The target was an IclR family transcriptional regulator.

Target sequence: MAVKPLSGVSRALDVVEAVAAHQPVGVTELARLLGQDKSAVQRSLVTLHASKWIRPVDDPQGGRVGRWELSTRPLVIAAESRRRSGLLIHARPMLQELSEQTGETVILAVADDDRIVSVDVVESRRMVRTAPRPGMVFPPATSAAGIALFAAMPDGEAARYGVEPDEPSFAAELERTRRRGWSLNAGAVQAGATSIGAAVLDVDRRPIAALVLSAPSDRLGPDQYQRAGEQVAAAAATLGGTAVY

Starting minibinder sequence: MSRRSRLLPPRYEVRVGADTATVYAGDEVFEIPVADLREILREHGEDAKLAEGQVVRLDLAPRR

Folding the sequences together gives this model.
């Protein structure tokens, strides 16, 4: 007998990811988001709460009952995963150095199957700064992270992420990124935020991560793009040259 | 004025609207005029533009 996935477990995992993305969130909205009936979602929520993956969010002053948020259990699991990652351990000093040199926020992103995900962030020491967070999912076609990764991948790989390869703005930025070694997003993901990315390549020239500089646009304008791009690309190249797999 | 600032989380997420900014401070959400927020930042030596639609992290306590 071939072993098949347990559909109930798969559905509960879909629910925990929907809670993570939309918290605080109730059963009715979750059912709509997931295309599942309300009673099935409720059983998943009860299971996730009993196993301490989610907890109820109540306003002591009379807020609505029945909304959910992540508990701390996912954080503990993620911290253990981070502690064992060679990429994250080796990348952290480079993220810190680039952030010190530029004064801005630096992000490490990875391709995760069909998503591009922030896995580490070194925040700018400036009082006002962009607000990326670990676990943030980047739009694949428009983000500096996505374009930097795709520029280092074989043609056609972007389609796995739902990217239309012939969309003119994506195709144009992809070509610029291949030529100059760094990608640019000026306001297309978040208004007033500019990001510059470069792929971290392993010894076989395969992308293993993207290094992204992120700043408020008033601190990273067009006259700075070339210098910032060169700094990000150089840091990514150094990290790829020292990465241990 | 109250000394309540030390009772708030040391960092905020701010979503800048046209005339008002929405401030997320731990469990609380409140609105402040963008002009007032700019003045507070200037008092702390920060010359931020705070463009409409911008989302920023803000730290009014000294970072360590």
């Amino acid at each position: 007998m071939a072993v098949k996935p347990l559909s109930g477990v798969s559905r509960a995992l879909d629910v925990v990811e929907a809670v993570a993305a939309h918290q605080p969130v109730g059963v009715t909205e979750l059912a709509r988001l997931l295309g599942q009936d309300k009673s099935a979602v409720q059983r998943s929520l009860v299971t996730l709460h009993a196993s301490k993956w989610i907890r109820p969010v109540d306003d002591p002053q009379g807020g609505r009952v029945g909304r959910w948020e992540l508990s701390t259990r996912p954080l503990v699991i993620a911290a253990e995963s981070r502690r064992r990652s060679g990429l994250l351990i080796h990348a952290r000093p480079m993220l810190q150095e680039l952030s010190e040199q530029t004064g801005e926020t630096v992000i490490l992103a990875v391709a995760d199957d069909d998503r591009i995900v922030s896995v580490d962030v070194v925040e700018s020491r400036r009082m006002v700064r962009t607000a990326p967070r670990p676990g943030m999912v980047f739009p694949p076609a428009t983000s500096a992270a996505g374009i930097a990764l795709f520029a280092a991948m074989p043609d056609g790989e972007a389609a796995r992420y739902g990217v239309e390869p012939d969309e003119p703005s994506f195709a144009a930025e992809l070509e610029r990124t291949r030529r100059r070694g760094w990608s640019l997003n000026a306001g297309a993901v978040q208004a007033g935020a500019t990001s510059i990315g470069a792929a971290v390549l392993d010894v076989d020239r395969r992308p293993i991560a993207a290094l992204v500089l992120s700043a408020p646009s008033d601190r990273l304008g067009p006259d700075q793009y070339q210098r910032a791009g060169e700094q990000v690309a150089a840091a990514a190249a150094t990290l790829g040259g020292t990465a241990v797999y | 004025m109250s000394r309540r600032s030390r009772l708030l989380p040391p960092r905020y997420e701010v979503r800048v609207g046209a005339d008002t900014a929405t401030v997320y401070a731990g469990d609380e959400v409140f609105e402040i005029p963008v002009a007032d927020l700019r003045e507070i930042l200037r008092e702390h030596g920060e010359d931020a533009k705070l463009a409409e639609g911008q989302v920023v992290r803000l730290d009014l306590a000294p970072r360590r």

All structures and outcomes described here were computed by a structure prediction model rather than measured, and real binding may differ.

## Candidate 1

D59Y+R63K left predicted binding essentially unchanged. Tyr59, on the binder's fourth strand, kept the aspartate's backbone hydrogen bond to target Met127 and added packing against target Arg129. Binder Leu60 also gained contact with Met127, and binder Arg11 no longer lay near the like charge of Arg129. Loop position 63 had no stable target contact with either side chain. The starting design remained the baseline.

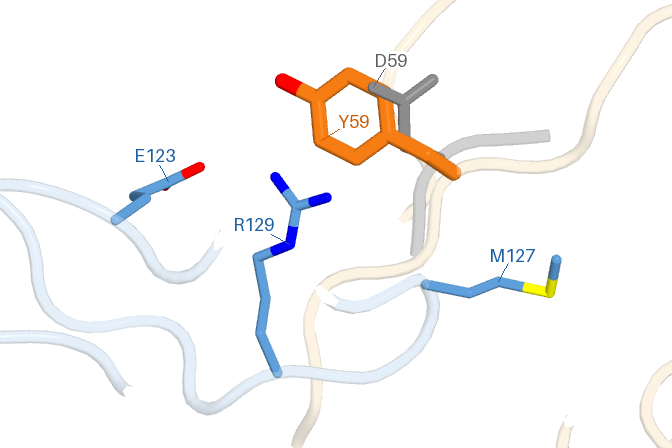
D59Y, with the old side chain in gray, the new one in orange, and target Glu123, Met127 and Arg129 in blue. Dashes in these pictures mark polar contacts in a single prediction; the text follows the consensus of the predictions, so the two can differ.

## Candidate 2

R57K+R63I made little difference to predicted binding and was not retained. Like the arginine, binder Lys57 formed a salt bridge with target Glu123, paired backbones with target Arg129, and lay against Arg129 and Ala131. A hydrogen bond to the Ala131 backbone disappeared, which suggested that it was dispensable. Binder Ile63 stayed out of the interface.

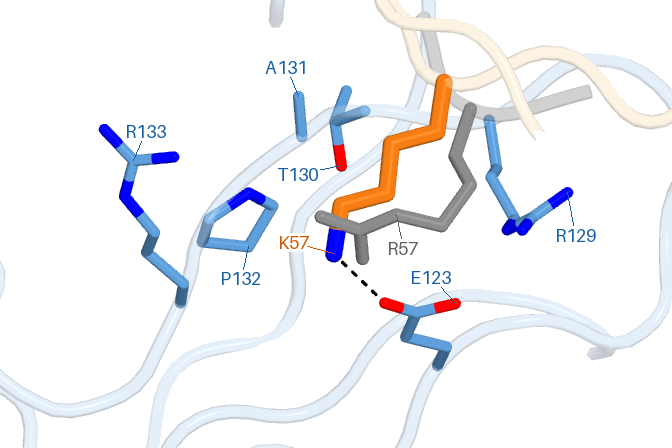
R57K beside target Glu123 and the stretch from Arg129 to Arg133.

## Candidate 3

V56Q+R64Q was predicted to weaken binding. In the baseline, binder Val56 rested against target Val128 and Arg129, whereas the binder's terminal Arg64 made no lasting contact. The candidate could not be placed reliably on the target and was dropped. Loss of a compact, nonpolar, strand-favoring residue at position 56 seemed the likelier cause, although neither mutation was tested alone.

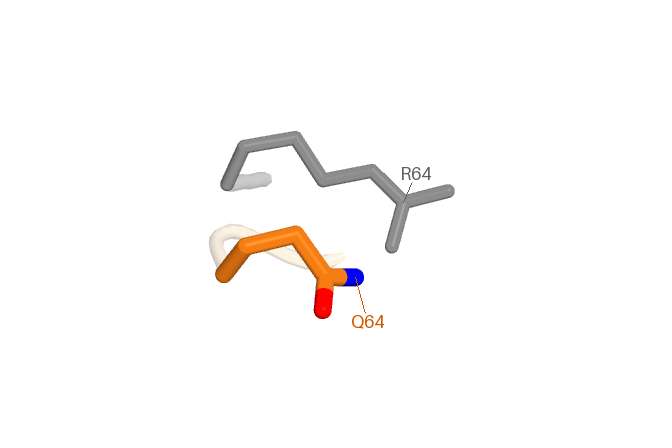
R64Q, superimposed on the baseline pose, with no target residue near enough to draw.

## Candidate 4

Weaker binding was predicted for Q54K+V56N, so the baseline stood. Binder Gln54, on the fourth strand, had lain against target Gly192 and hydrogen-bonded to its backbone. The new contacts were unknown because the modelled complex was uncertain. As in candidate 3, an amide had replaced binder Val56, consistent with a need for nonpolar packing there, but Lys54 may also have contributed.

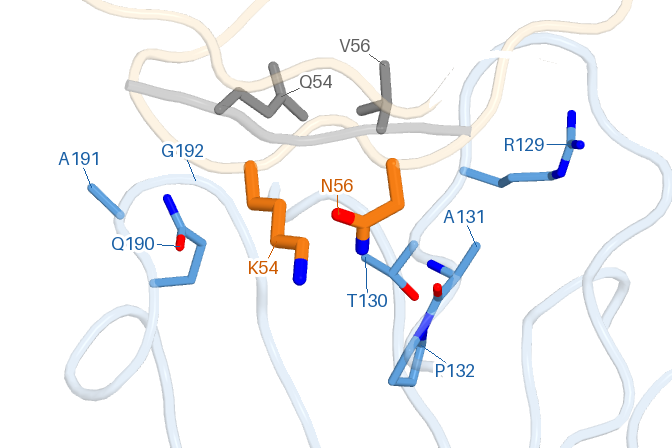
Q54K+V56N with target Arg129 to Pro132 and Gln190 to Gly192.

## Candidate 5

E52K+L58G weakened predicted binding and was discarded. Binder Glu52, in a loop, had only grazed target Ala191, while binder Leu58 had packed against target Met127. No dependable arrangement emerged for the candidate. Glycine removes the side chain and makes a strand more flexible, so position 58 offered a plausible explanation, though the charge reversal could not be excluded.

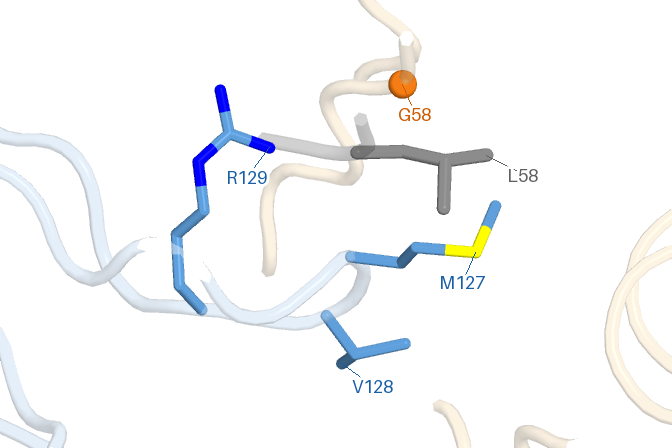
L58G opposite target Met127, Val128 and Arg129.

## Candidate 6

L58I+D59S was predicted to strengthen binding greatly and became the baseline. Binder Ile58 packed against target Val128, whereas the leucine had met target Met127. Binder Ser59 preserved the backbone hydrogen bond to Met127 and added a hydrogen bond to target Arg129. A β-branched residue, well suited to a strand, next to a small polar one may have improved the fit between the chains. Their separate contributions were not resolved.

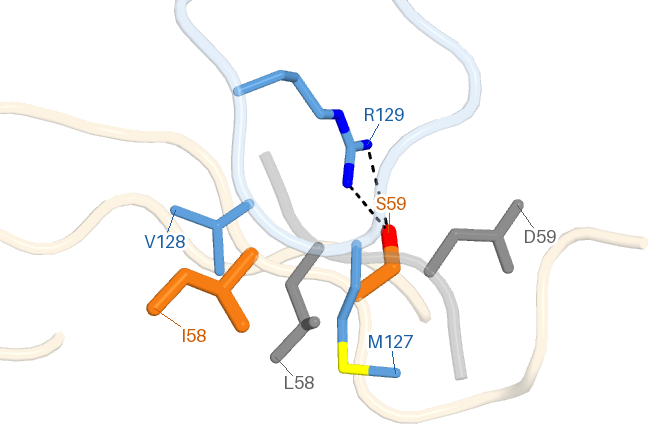
L58I+D59S alongside target Met127, Val128 and Arg129.

## Candidate 7

With E46K+A48D, predicted binding fell sharply, and neither mutation was kept. In the baseline, binder loop residue Glu46 formed salt bridges with target Arg126 and Arg219 and leaned on target Met127 and Val128. Binder Ala48 also touched Val128. The candidate had no well-defined placement. Either mutation could have been responsible, since one would face the arginines with a positive charge and the other would press a carboxylate against a nonpolar side chain.

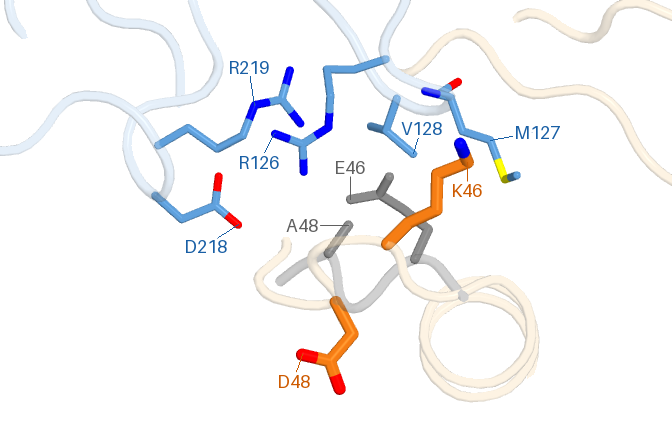
E46K+A48D, overlaid on the baseline pose, with target Arg126, Met127, Val128, Asp218 and Arg219.

## Candidate 8

E52A+Q54M had no appreciable effect on predicted binding, and the baseline was unchanged. Binder Ala52 brushed target Ala191, as the glutamate had. Binder Met54 still lay against target Gly192 but lost the hydrogen bond to its backbone. That bond therefore appeared unnecessary when a flexible, uncharged side chain of similar size maintained the packing.

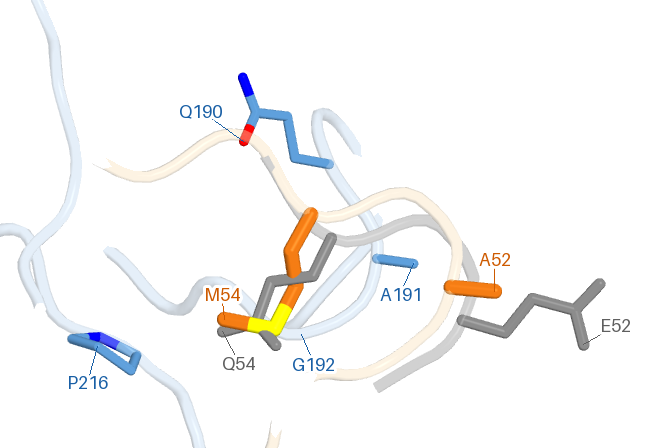
E52A+Q54M near target Gln190, Ala191, Gly192 and Pro216.

## Candidate 9

L41E+Q54R was predicted to weaken binding severely and was set aside. Leu41, on the binder's first helix, had covered target Met127 and Val128, a nonpolar surface poorly suited to glutamate. Arginine also brought length and charge to the binder's contact with target Gly192. The complex was too uncertain to show which change mattered more.

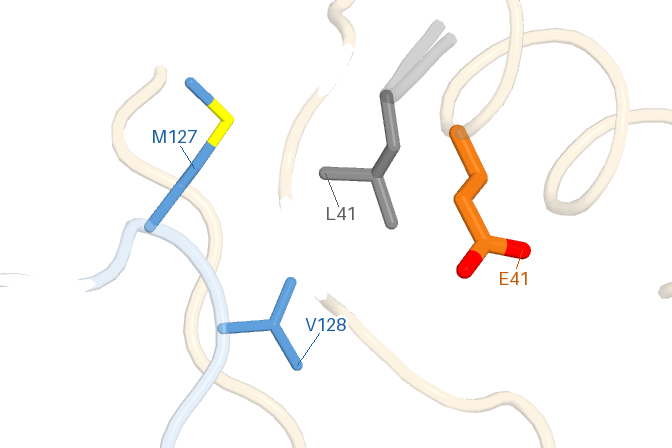
L41E, placed on the baseline pose, beside target Met127 and Val128.

## Candidate 10

Q54Y+I58Y produced a large loss in predicted binding and was not carried forward. Binder Gln54 and Ile58 had sat against target Gly192 and Val128, respectively, and the model found no convincing placement once both were tyrosine. An aromatic ring may have been too bulky at one or both sites, where the chains approached closely.

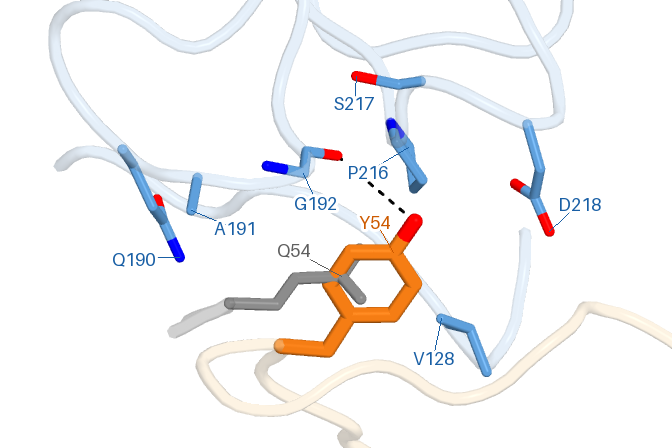
Q54Y among target Val128, Gln190 to Gly192, and Pro216 to Asp218.

## Candidate 11

Binding was predicted to weaken with K49P+S59D, which was rejected. Binder Pro49 still touched target Asp218 but lacked the lysine's backbone hydrogen bond to it, consistent with proline having no amide hydrogen. Binder Asp59 stayed paired with target Met127 and formed a salt bridge with target Arg129 in place of the serine's hydrogen bond. Elsewhere, binder Arg57 gained packing against target Glu123, and binder Ile58 lost contact with target Val128. The new salt bridge apparently did not offset the losses.

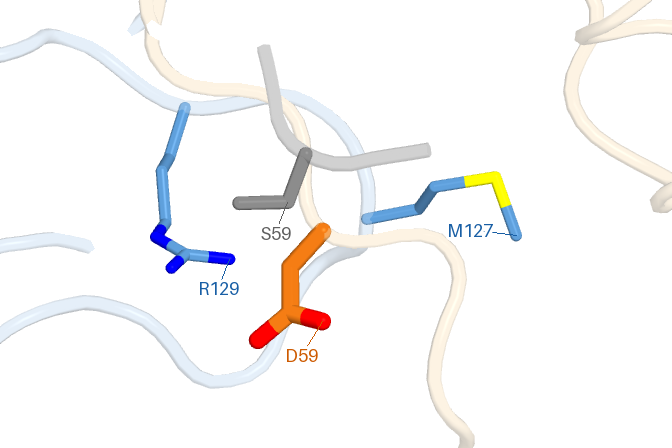
S59D next to target Met127 and Arg129.

## Candidate 12

For E46L+Q54R, the prediction was much weaker binding, and the baseline stayed in place. The candidate's position on the target was unresolved, but leucine could not have reproduced the salt bridges from binder Glu46 to target Arg126 and Arg219. Q54R, at the contact with target Gly192, had also been part of candidate 9, so the loss could not be assigned to position 46 alone.

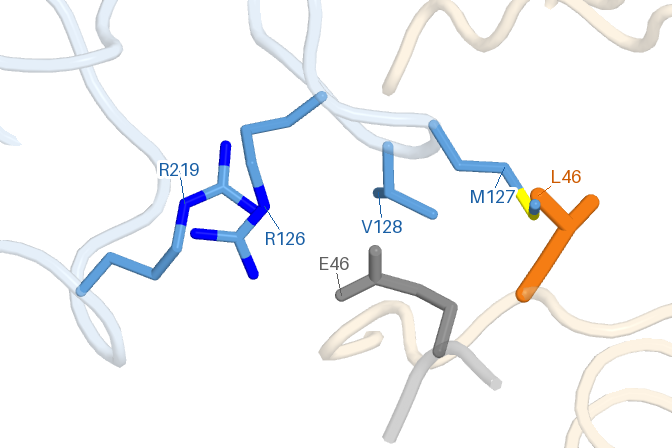
E46L, superimposed on the baseline pose, with target Arg126, Met127, Val128 and Arg219.

## Candidate 13

R57D+A61P strengthened predicted binding and was adopted as the baseline. Binder Arg57 had formed a salt bridge with target Glu123 while lying near the like charge of target Arg133. Asp57 reversed this arrangement, bridging to Arg133 and lying near Glu123. It kept the backbone pairing with target Arg129 and the packing against Arg129 and Ala131, but not the hydrogen bond to Ala131.

Binder Pro61 reached target Met127, whereas the alanine had made no consistent contact. The gain could have come from the new charge pairing, from the proline's packing and rigidity, or from both.

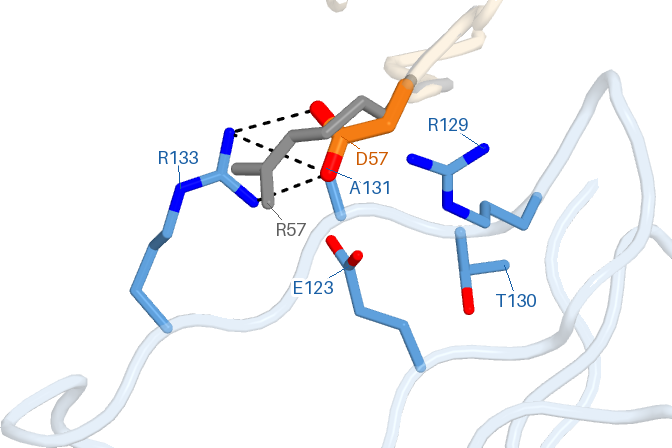
R57D with target Glu123, Arg129, Ala131 and Arg133.

## Candidate 14

E52W+S59P was predicted to weaken binding markedly and was dropped. Binder Glu52 had been marginal to the interface, near target Ala191, while binder Ser59 had hydrogen-bonded to target Arg129 and the Met127 backbone. No reliable complex was obtained. Proline cannot donate a backbone hydrogen bond and probably disrupted the strand pairing, although an effect of the bulky tryptophan remained possible.

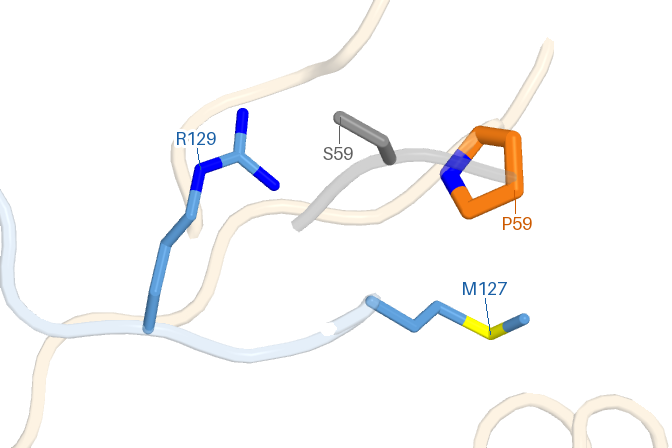
S59P, overlaid on the baseline pose, beside target Met127 and Arg129.

## Candidate 15

Stronger binding was predicted for P10G+L60F, which became the baseline. Binder Phe60 lay against target Met127, as the leucine had, and binder Ile58 gained contact with the same methionine. Position 10, on the binder's first strand, had no persistent target contact before or after. Removing its proline might have relaxed that strand, but the contacts did not establish which mutation helped.

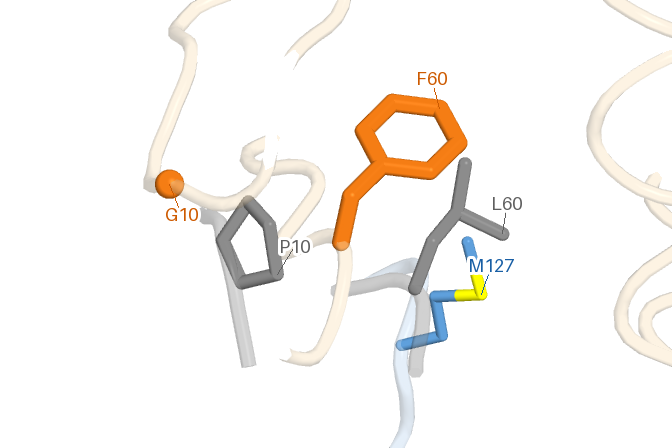
P10G+L60F, shown with target Met127.

## Candidate 16

E52D+P62A left predicted binding about level with the baseline and was not retained. Binder Asp52, like the longer glutamate, only skimmed target Ala191, and binder position 62 engaged the target with neither proline nor alanine. The result was consistent with both loop positions being peripheral.

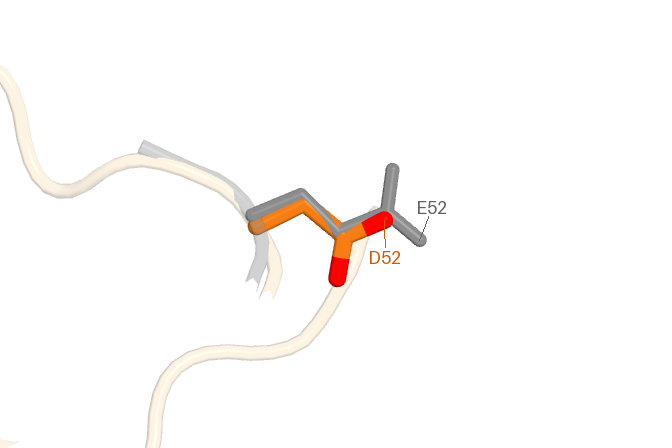
E52D, with no target residue within drawing range.

## Candidate 17

H44Y+E46W greatly weakened predicted binding and was discarded. Tyr44, on the binder's helix, kept the histidine's contact with target Met127. Binder Trp46 lost the salt bridges to target Arg126 and Arg219 and made only glancing contact with Met127, Val128 and Arg219. Binder Ile58 also lost its contact with Met127. Together with candidates 7 and 12, this pointed to a need for the carboxylate at position 46, although it was never changed alone.

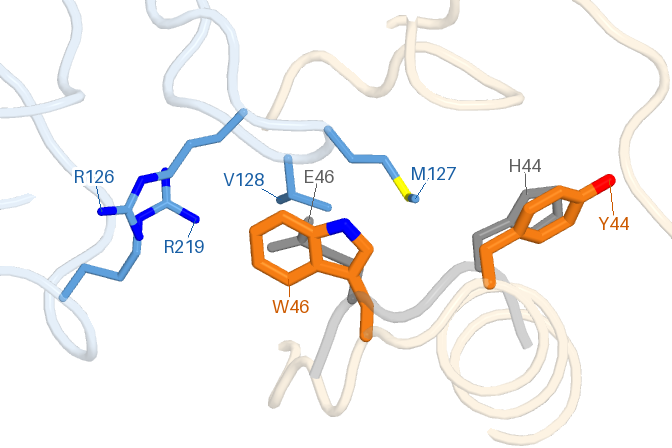
H44Y+E46W facing target Arg126, Met127, Val128 and Arg219.

## Candidate 18

E52D+F60L was predicted to strengthen binding and became the baseline. Binder Asp52 remained at the fringe of target Ala191. The restored binder Leu60 touched target Met127 more lightly than the phenylalanine had, while binder Pro61 gained packing against that methionine and binder Ile58 lost it. These shifts did not clearly explain the improvement. Phe60 was evidently unnecessary, which hinted that P10G had contributed in candidate 15.

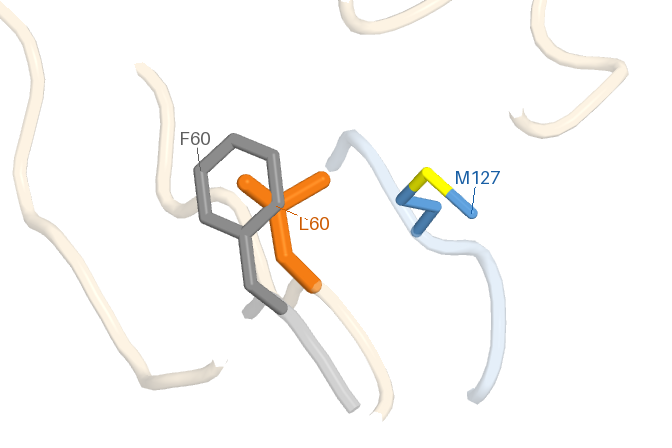
F60L next to target Met127.

## Final design and target preferences

Candidate 18 was the best design overall, with far stronger predicted binding than the starting minibinder. It carried P10G+E52D+R57D+L58I+D59S+A61P.

Final sequence: MSRRSRLLPGRYEVRVGADTATVYAGDEVFEIPVADLREILREHGEDAKLADGQVVDISLPPRR

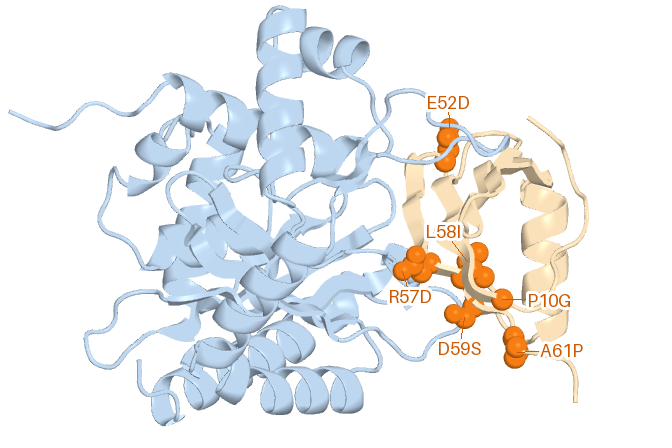
The final complex, with the target in pale blue, the binder in pale orange, and side chains that differ from the start as orange spheres.

The predictions favored a binder strand paired with the backbone of target Arg129 and Met127 through positions 57 and 59. Nonpolar binder residues covered target Met127 and Val128, namely Leu41, Ala48, Val56, Ile58 and Pro61, assisted by His44. Serine was favored at position 59 alongside Ile58. Position 57 accepted either charge, with target Glu123 and Arg133 both within reach, and did best as aspartate together with Pro61.

Around this core, the predictions favored binder Glu46 between target Arg126 and Arg219, a backbone at position 49 able to hydrogen-bond to target Asp218, and a flexible, uncharged residue at position 54 against target Gly192. Changes to avoid, each inferred from paired mutations, were loss of the acid at binder position 46, acidic residues at 41 or 48, polar residues at 56, basic or aromatic residues at 54, glycine or tyrosine at 58, and proline at 49 or 59.